The DUF1062 domain-containing protein from Actinomycetes poses a mixed chemical problem. Its site offers a strand edge that needs backbone hydrogen bonds, beside a patch of aromatic and aliphatic side chains with charged residues at the rim. A binder has to pair with the strand and cover the greasy surface while accommodating those charges.

Target sequence: MLPWVVRRTRLPLLSLRCPGCGSETATTGEGRFRVNANGRLLDVWLLVRCVTCDRTSKLTVHERVPVGSLAAADLDGYRANDPGLVASRLLDPLLARRNRFTLDWTGAWRLHTPPERPDRAWPVQVRVAFDDPVPVRPDRLIAHGLGLGGRPASERKVSLAGRLG

Starting minibinder, 67 residues: EEEEEEEELGYIRFELKNSSGVYLSFNFDESRKEIILTFAGKEAFRENLPEILEELREELEKRRRRR

The predicted pose of the binder on its target:
Amino acid sequence: MLPWVVRRTRLPLLSLRCPGCGSETATTGEGRFRVNANGRLLDVWLLVRCVTCDRTSKLTVHERVPVGSLAAADLDGYRANDPGLVASRLLDPLLARRNRFTLDWTGAWRLHTPPERPDRAWPVQVRVAFDDPVPVRPDRLIAHGLGLGGRPASERKVSLAGRLG
Amino acid sequence: EEEEEEEELGYIRFELKNSSGVYLSFNFDESRKEIILTFAGKEAFRENLPEILEELREELEKRRRRR
């Protein structure tokens, strides 16, 4: 039985339209929050950057919440740009829905497989483990592990001669 | 053809078959976060991998609809 291991290699990019140049890809970059206290109310944003024109945009994390409603560790984490907190906020589906973006995992994960052995007997059995909770589709995972690098289904038009029963 | 079990407790198993038998077996256990794959028919995979992957994608979408 062969081990295949999925691991995240970086944070995913965001599919988010840049208001300045119309590009649809952004990054958290180095991972920074902006924290603003206005009286007893707190605003927290996660900063993202357009990959094309480098314009900064803000994702709303907290909007006018009472300062006392946050755990002190969370507030300290926001102020310190804690990398774990950046990751957990970016990967939270509620943040994506609130700020109307999706995540682009292209290039953000890697599949570790044993070296190919031409004389390996078939059938071949594989165990896939996830060191990180990467939402990879099983068809893309198998394409990657068998050497196609996640090619889209549109490639099948070129090879119409091949058939499965 | 092995009968598919409904997705309960995060367990799912299915097989893809052709005239030569089972060529892909997929078993996902969400509680252990493991996928067990079996590939059979080395030449069929070498010749037809894109079509095999498309059939897999279609089968997975069918199972999502049954949930």

The binder's third strand pairs with the target, with I35, L37 and F39 making backbone hydrogen bonds to target V128, V126 and V124, respectively. Its second helix runs across the neighboring surface, from target W122 to P138. All structures and binding effects here are computed estimates that would need confirming by experiment. Each design is made from the current lead, initially this starting sequence, and compared with it.

## Design 1: I52H

I52H, in the second helix, is expected to hurt binding badly. The isoleucine has no steady target contact, yet with histidine the binder cannot be placed reliably. One possibility is that the more polar ring disturbs the binder's own core.

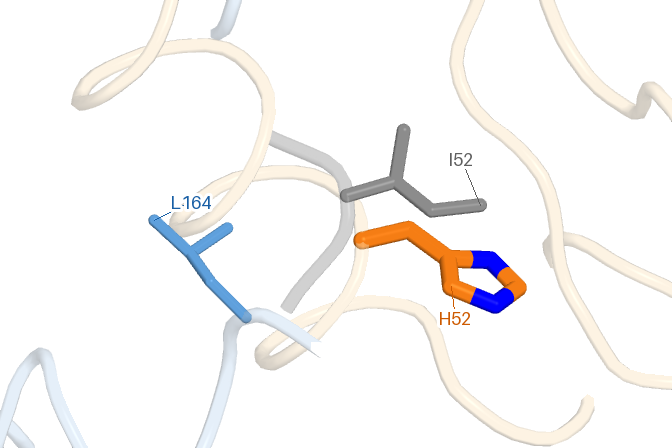
I52H near target L164, with the old side chain in gray, the new one in orange and the target in blue. In every panel, a dashed line is a polar contact in that particular model; the text counts only contacts that most of the models share.

## Design 2: N48F and I52D

Together, N48F and I52D are expected to hurt severely. Neither original helix residue holds a steady target contact, and the variant has no dependable pose. A charge at a possibly buried position 52 could be costly, but the two effects cannot be separated.

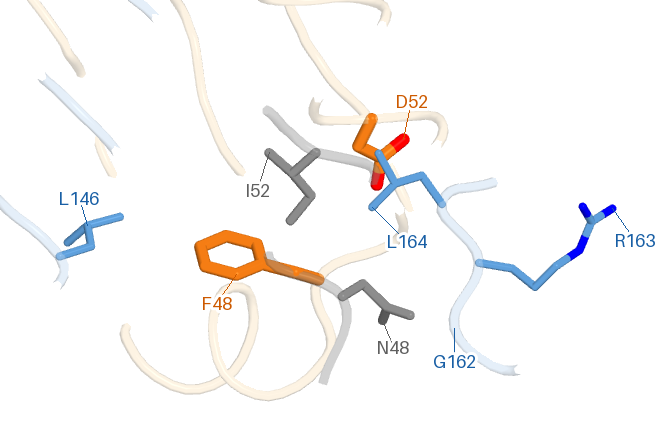
N48F and I52D laid onto the earlier pose, with target L146, G162, R163 and L164.

## Design 3: K42A

Trimming the lysine with K42A is expected to hurt a great deal. At the start of the second helix, K42 lies against target W122 and hydrogen-bonds to the backbone of target P118. Alanine lacks both the long chain and the amine, which may explain why the complex becomes uncertain.

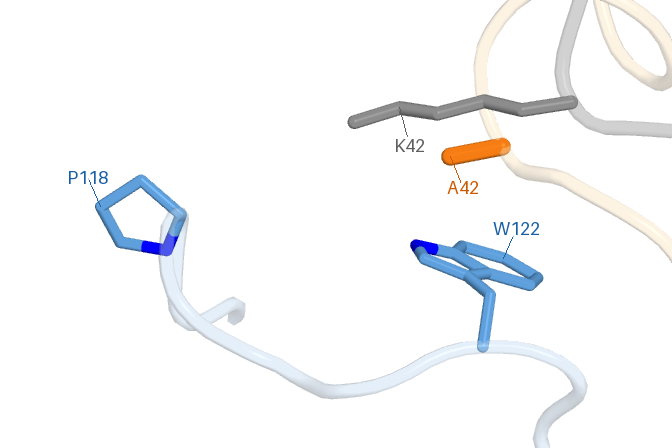
K42A beside target P118 and W122.

## Design 4: L60K

Near the other end of that helix, L60K is also expected to hurt badly. Leucine rests on target P138, whereas the lysine variant finds no convincing placement. The nonpolar proline ring probably suits a branched hydrocarbon better than a flexible, charged neighbor.

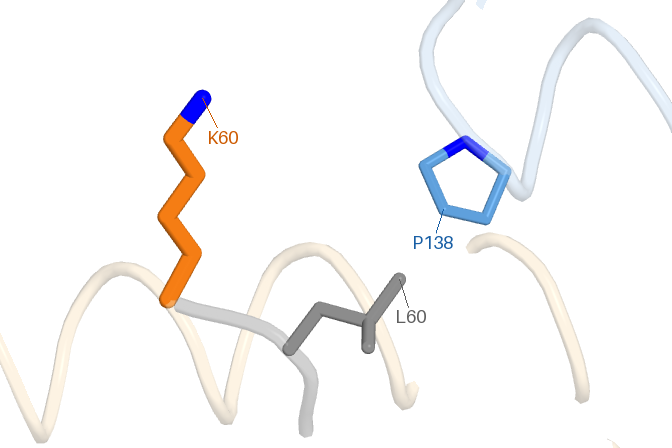
L60K laid onto the earlier pose, with target P138.

## Design 5: N48M

The helix substitution N48M is expected to hurt sharply. Asparagine makes no steady target contact here, and swapping its amide for a longer, nonpolar chain leaves the binding mode unresolved. The contacts do not explain the loss.

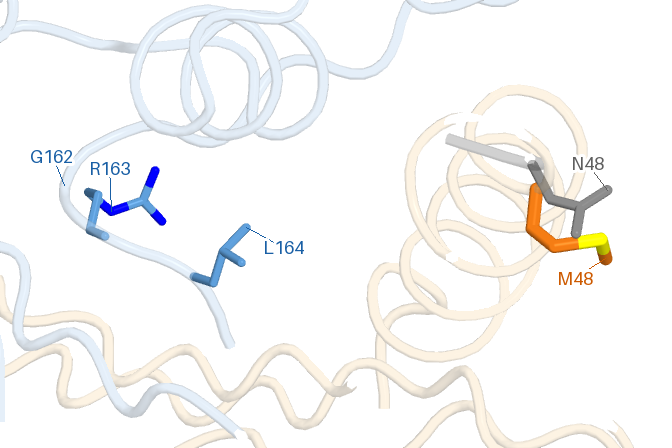
N48M near target G162, R163 and L164.

## Design 6: F39V

On the pairing strand, F39V is expected to hurt greatly. Phenylalanine reaches into a hydrophobic cluster of target W4, W122, V126, I142 and L146. Valine generally suits strands but is probably too short to fill this space, and no reliable complex emerges.

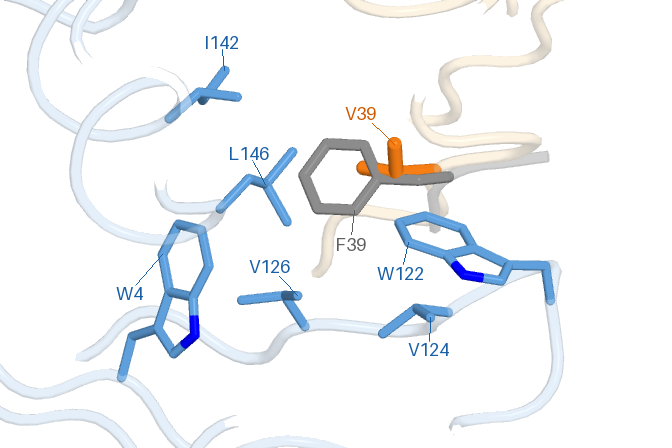
F39V among target W4, W122, V124, V126, I142 and L146.

## Design 7: R57G

R57G is expected to leave binding about unchanged. The helix arginine lies against target D139, while glycine only grazes target R137 and D139. Strand contacts also reshuffle: binder T38 gains a hydrogen bond to target Q125, for example, and binder A40 loses target P123. These changes may offset one another, and the current lead keeps R57.

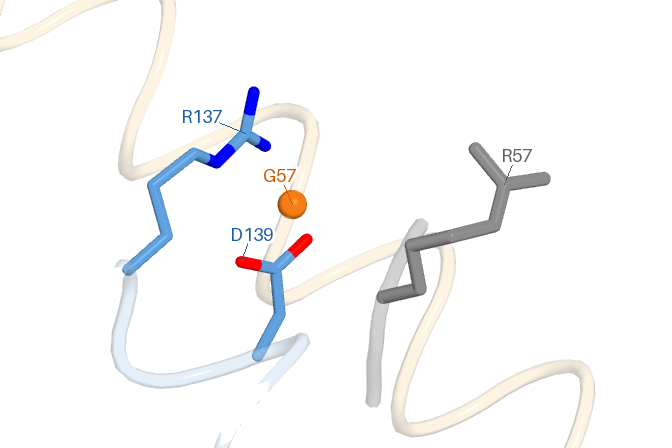
R57G beside target R137 and D139.

## Design 8: Y23L

In the second strand, Y23L is expected to hurt substantially. Tyrosine has no lasting target contact, so the interface does not explain why the leucine variant lacks a credible pose. The ring may support the binder's fold.

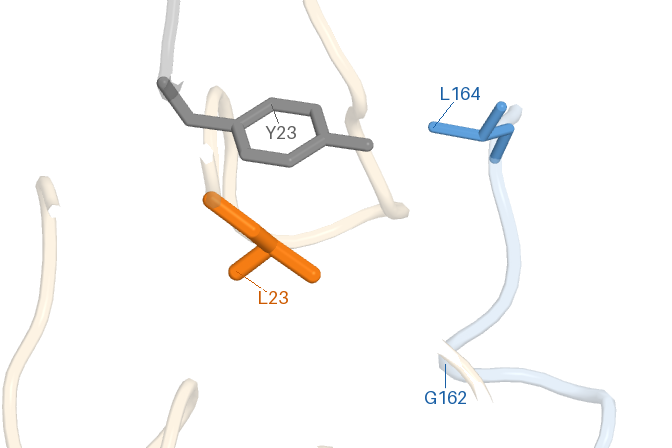
Y23L near target G162 and L164.

## Design 9: F39G and N48D

Combining F39G with N48D is expected to hurt heavily. Glycine removes the ring from the target cluster around W4 and W122, and aspartate adds a charge at a helix position without steady target contacts. The pose becomes uncertain. Losing the ring is a plausible cause, though either substitution could contribute.

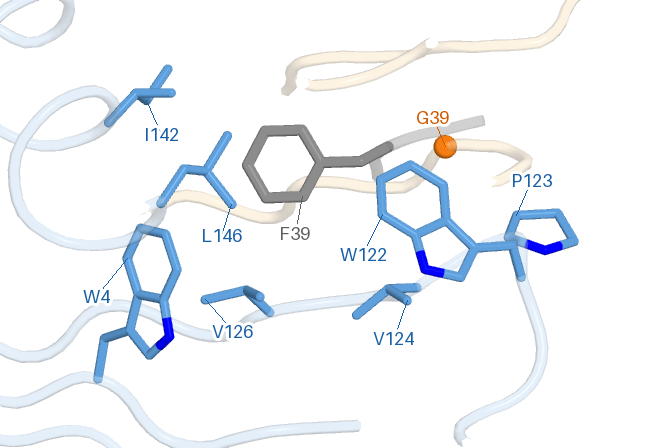
F39G laid onto the earlier pose, with target W4, W122, P123, V124, V126, I142 and L146.

## Design 10: R46F

In the second helix, R46F is expected to help. Arginine has no steady partner on the target, but phenylalanine settles against target W122, L160, A161 and L164. Covering this extra nonpolar surface probably outweighs losses elsewhere, including the hydrogen bond from binder K42 to target P118. This design becomes the current lead, carrying F46 forward.

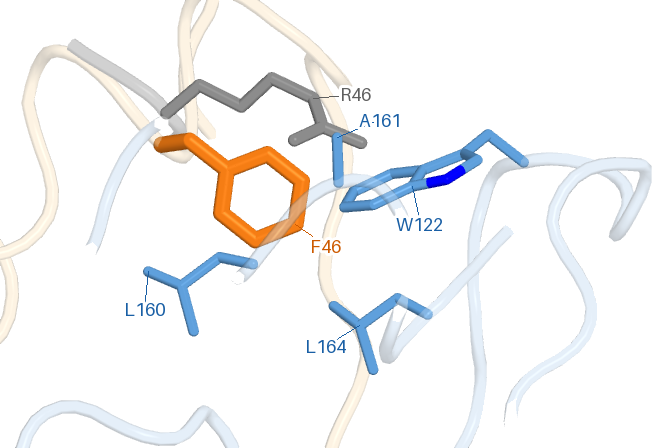
R46F with target W122, L160, A161 and L164, the old binder laid onto the new pose.

## Design 11: F46V and L56Y

The helix pair F46V and L56Y is expected to hurt badly. Valine shortens the reach toward target W122, L160 and L164, while tyrosine adds bulk where leucine meets target D139. Either could account for the lack of a trustworthy pose.

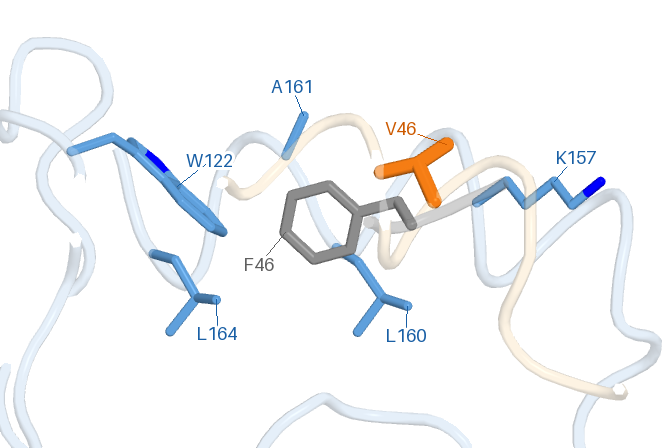
F46V laid onto the earlier pose, with target W122, K157, L160, A161 and L164.

## Design 12: L37E

L37E, midway along the pairing strand, is expected to hurt severely. Leucine hydrogen-bonds through its backbone to target V126 and nestles against target V126 and I142. Glutamate could make the same backbone bond, so the uncertain placement more likely reflects the cost of burying a carboxylate.

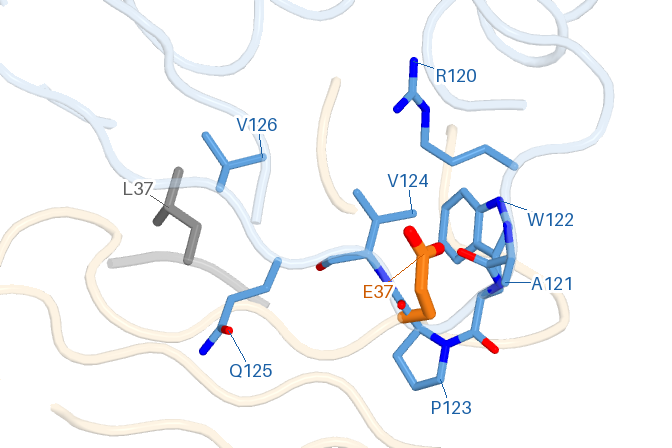
L37E laid onto the earlier pose, with target R120 through V126.

## Design 13: E47K

Reversing a helix charge with E47K is expected to hurt considerably. Glutamate just brushes target K157, and lysine has no steady contact. Elsewhere, binder L24 and L37 gain contacts with target I142 and V128, while binder A40 loses target P123. Repulsion from target K157 is a possible reason, though so faint a contact is thin evidence.

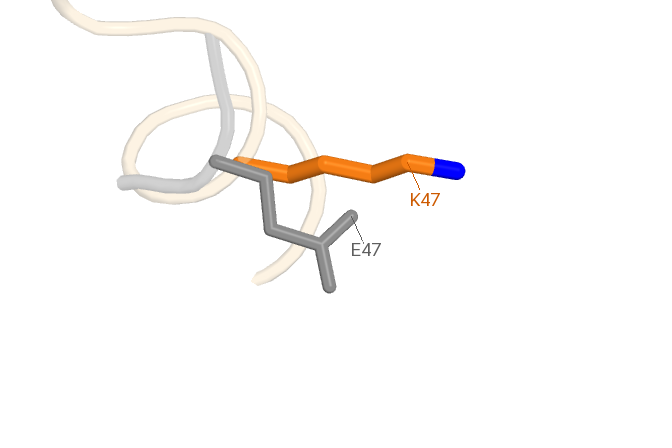
E47K, the old binder laid onto the new pose, with no target residue close enough to draw.

## Design 14: F39V

With F46 now present, F39V is again expected to hurt greatly. In the current lead, F39 touches target W4, W122 and I142, and with valine the complex is unresolved. The added helix ring apparently cannot stand in for the one on the strand.

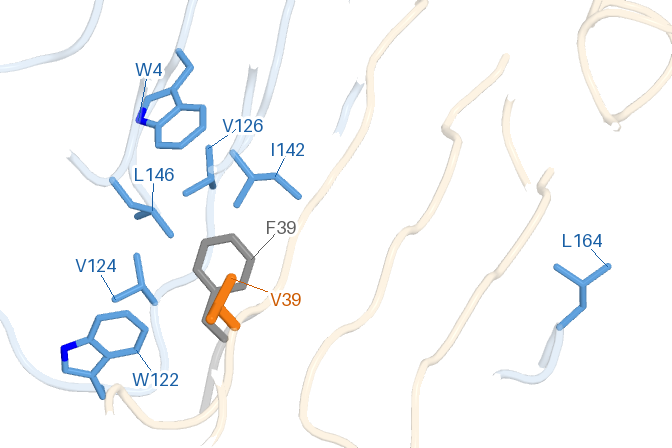
F39V among target W4, W122, V124, V126, I142, L146 and L164.

## Design 15: F46Y and L56R

Introduced together, F46Y and L56R are expected to hurt sharply. Tyrosine brings a hydroxyl to the nonpolar patch around target L160 and L164. Arginine replaces the leucine beside target D139, but despite the opposite charges, no reliable pose appears. Neither substitution is tested alone, so the cause stays open.

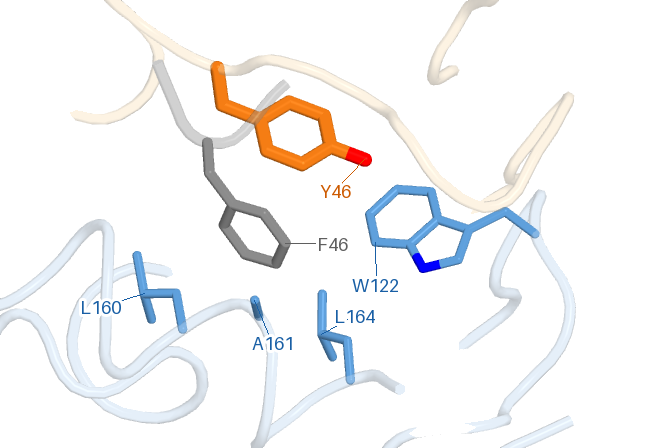
F46Y laid onto the earlier pose, with target W122, L160, A161 and L164.

## Design 16: G41D

In the loop between the pairing strand and second helix, G41D is expected to hurt badly. Glycine only skims target W122, and the aspartate variant cannot be placed with confidence. The turn may need glycine's backbone freedom, or have no room for a charged side chain.

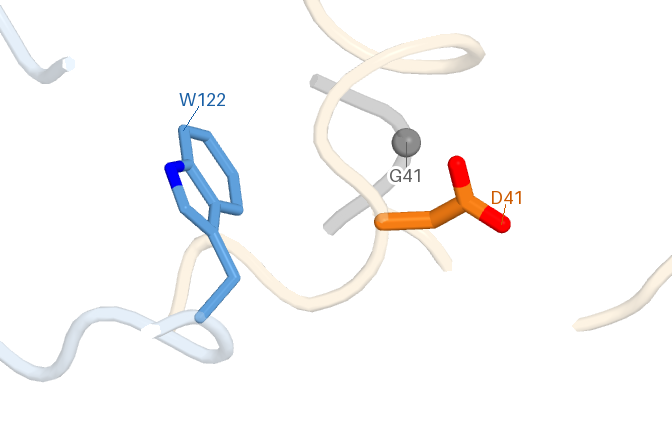
G41D beside target W122.

## Design 17: F39W

Enlarging the strand's ring with F39W is expected to hurt severely. Phenylalanine fits among target W4, W122 and I142, while tryptophan yields no convincing complex. Alongside the valine results, this suggests a pocket that selects for size and shape as well as hydrophobicity.

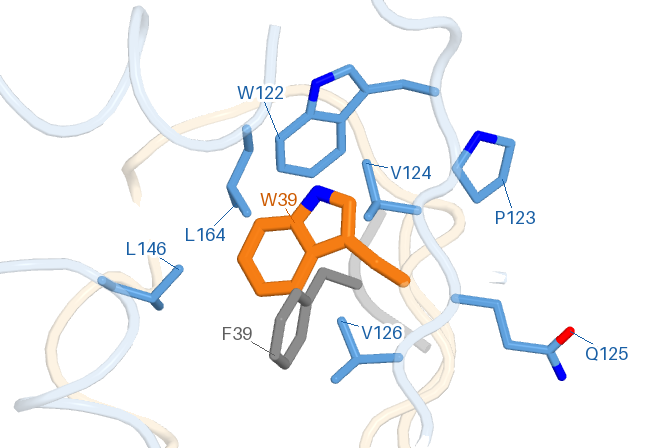
F39W laid onto the earlier pose, with target W122 through V126, L146 and L164.

## Design 18: K42E

The charge reversal K42E is expected to hurt a great deal. Glutamate still lies against target W122, but the binder shifts. Despite some gains elsewhere, its I36, A40 and F46 lose target M1, P123 and L160, respectively. Since alanine also fares poorly, lysine's positive tip may matter along with its length.

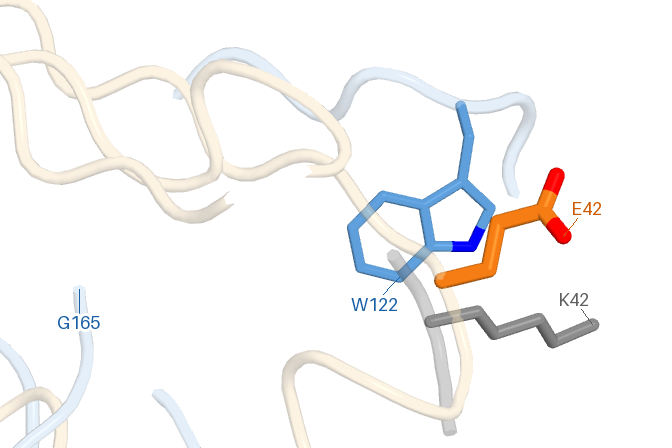
K42E near target W122 and G165.

## Design 19: I36D and E47A

Together, I36D and E47A are expected to help. On the pairing strand, isoleucine's contacts with target M1, Q125 and R127 give way to a salt bridge between aspartate and R127. On the helix, alanine drops glutamate's faint contact with target K157. The salt bridge is an appealing explanation, but neither substitution is isolated. Both are carried into the current lead.

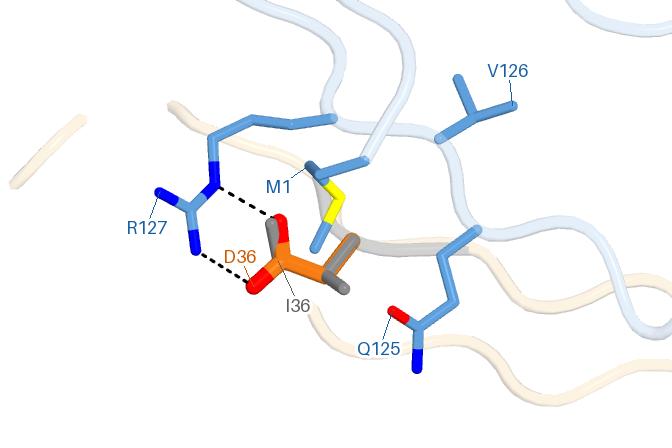
I36D with target M1, Q125, V126 and R127.

## What this target wants

The best design overall carries I36D, R46F and E47A, and is predicted to bind far better than the starting sequence, with a confidently modelled interface.

Final sequence: EEEEEEEELGYIRFELKNSSGVYLSFNFDESRKEIDLTFAGKEAFFANLPEILEELREELEKRRRRR

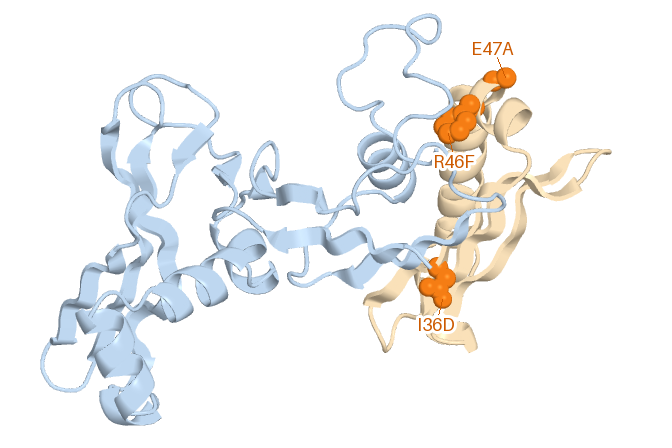
The whole final complex, with the target pale blue, the binder pale orange and side chains that differ from the start as orange spheres.

The predictions favor a paired strand with nonpolar anchors at binder I35, L37 and F39. Position 39 prefers phenylalanine over both smaller and larger replacements. On the strand's other face, acidic E34 and D36 meet target R127, although the evidence for D36 comes only in combination with A47.

Along the helix, they favor lysine at 42, against target W122 and finally hydrogen-bonded to the backbone of target G165, and phenylalanine at 46 to cover target W122, L160 and L164. Binder F45, L49, L53, L56 and L60 complete the hydrophobic face, while position 57 tolerates glycine.

They argue against the charged replacements tried at binder positions 37, 41 and 60, and against charge reversals at 42 and 47. They also favor keeping binder Y23, G41, N48 and I52: a residue that makes little contact with the target is not necessarily free to change.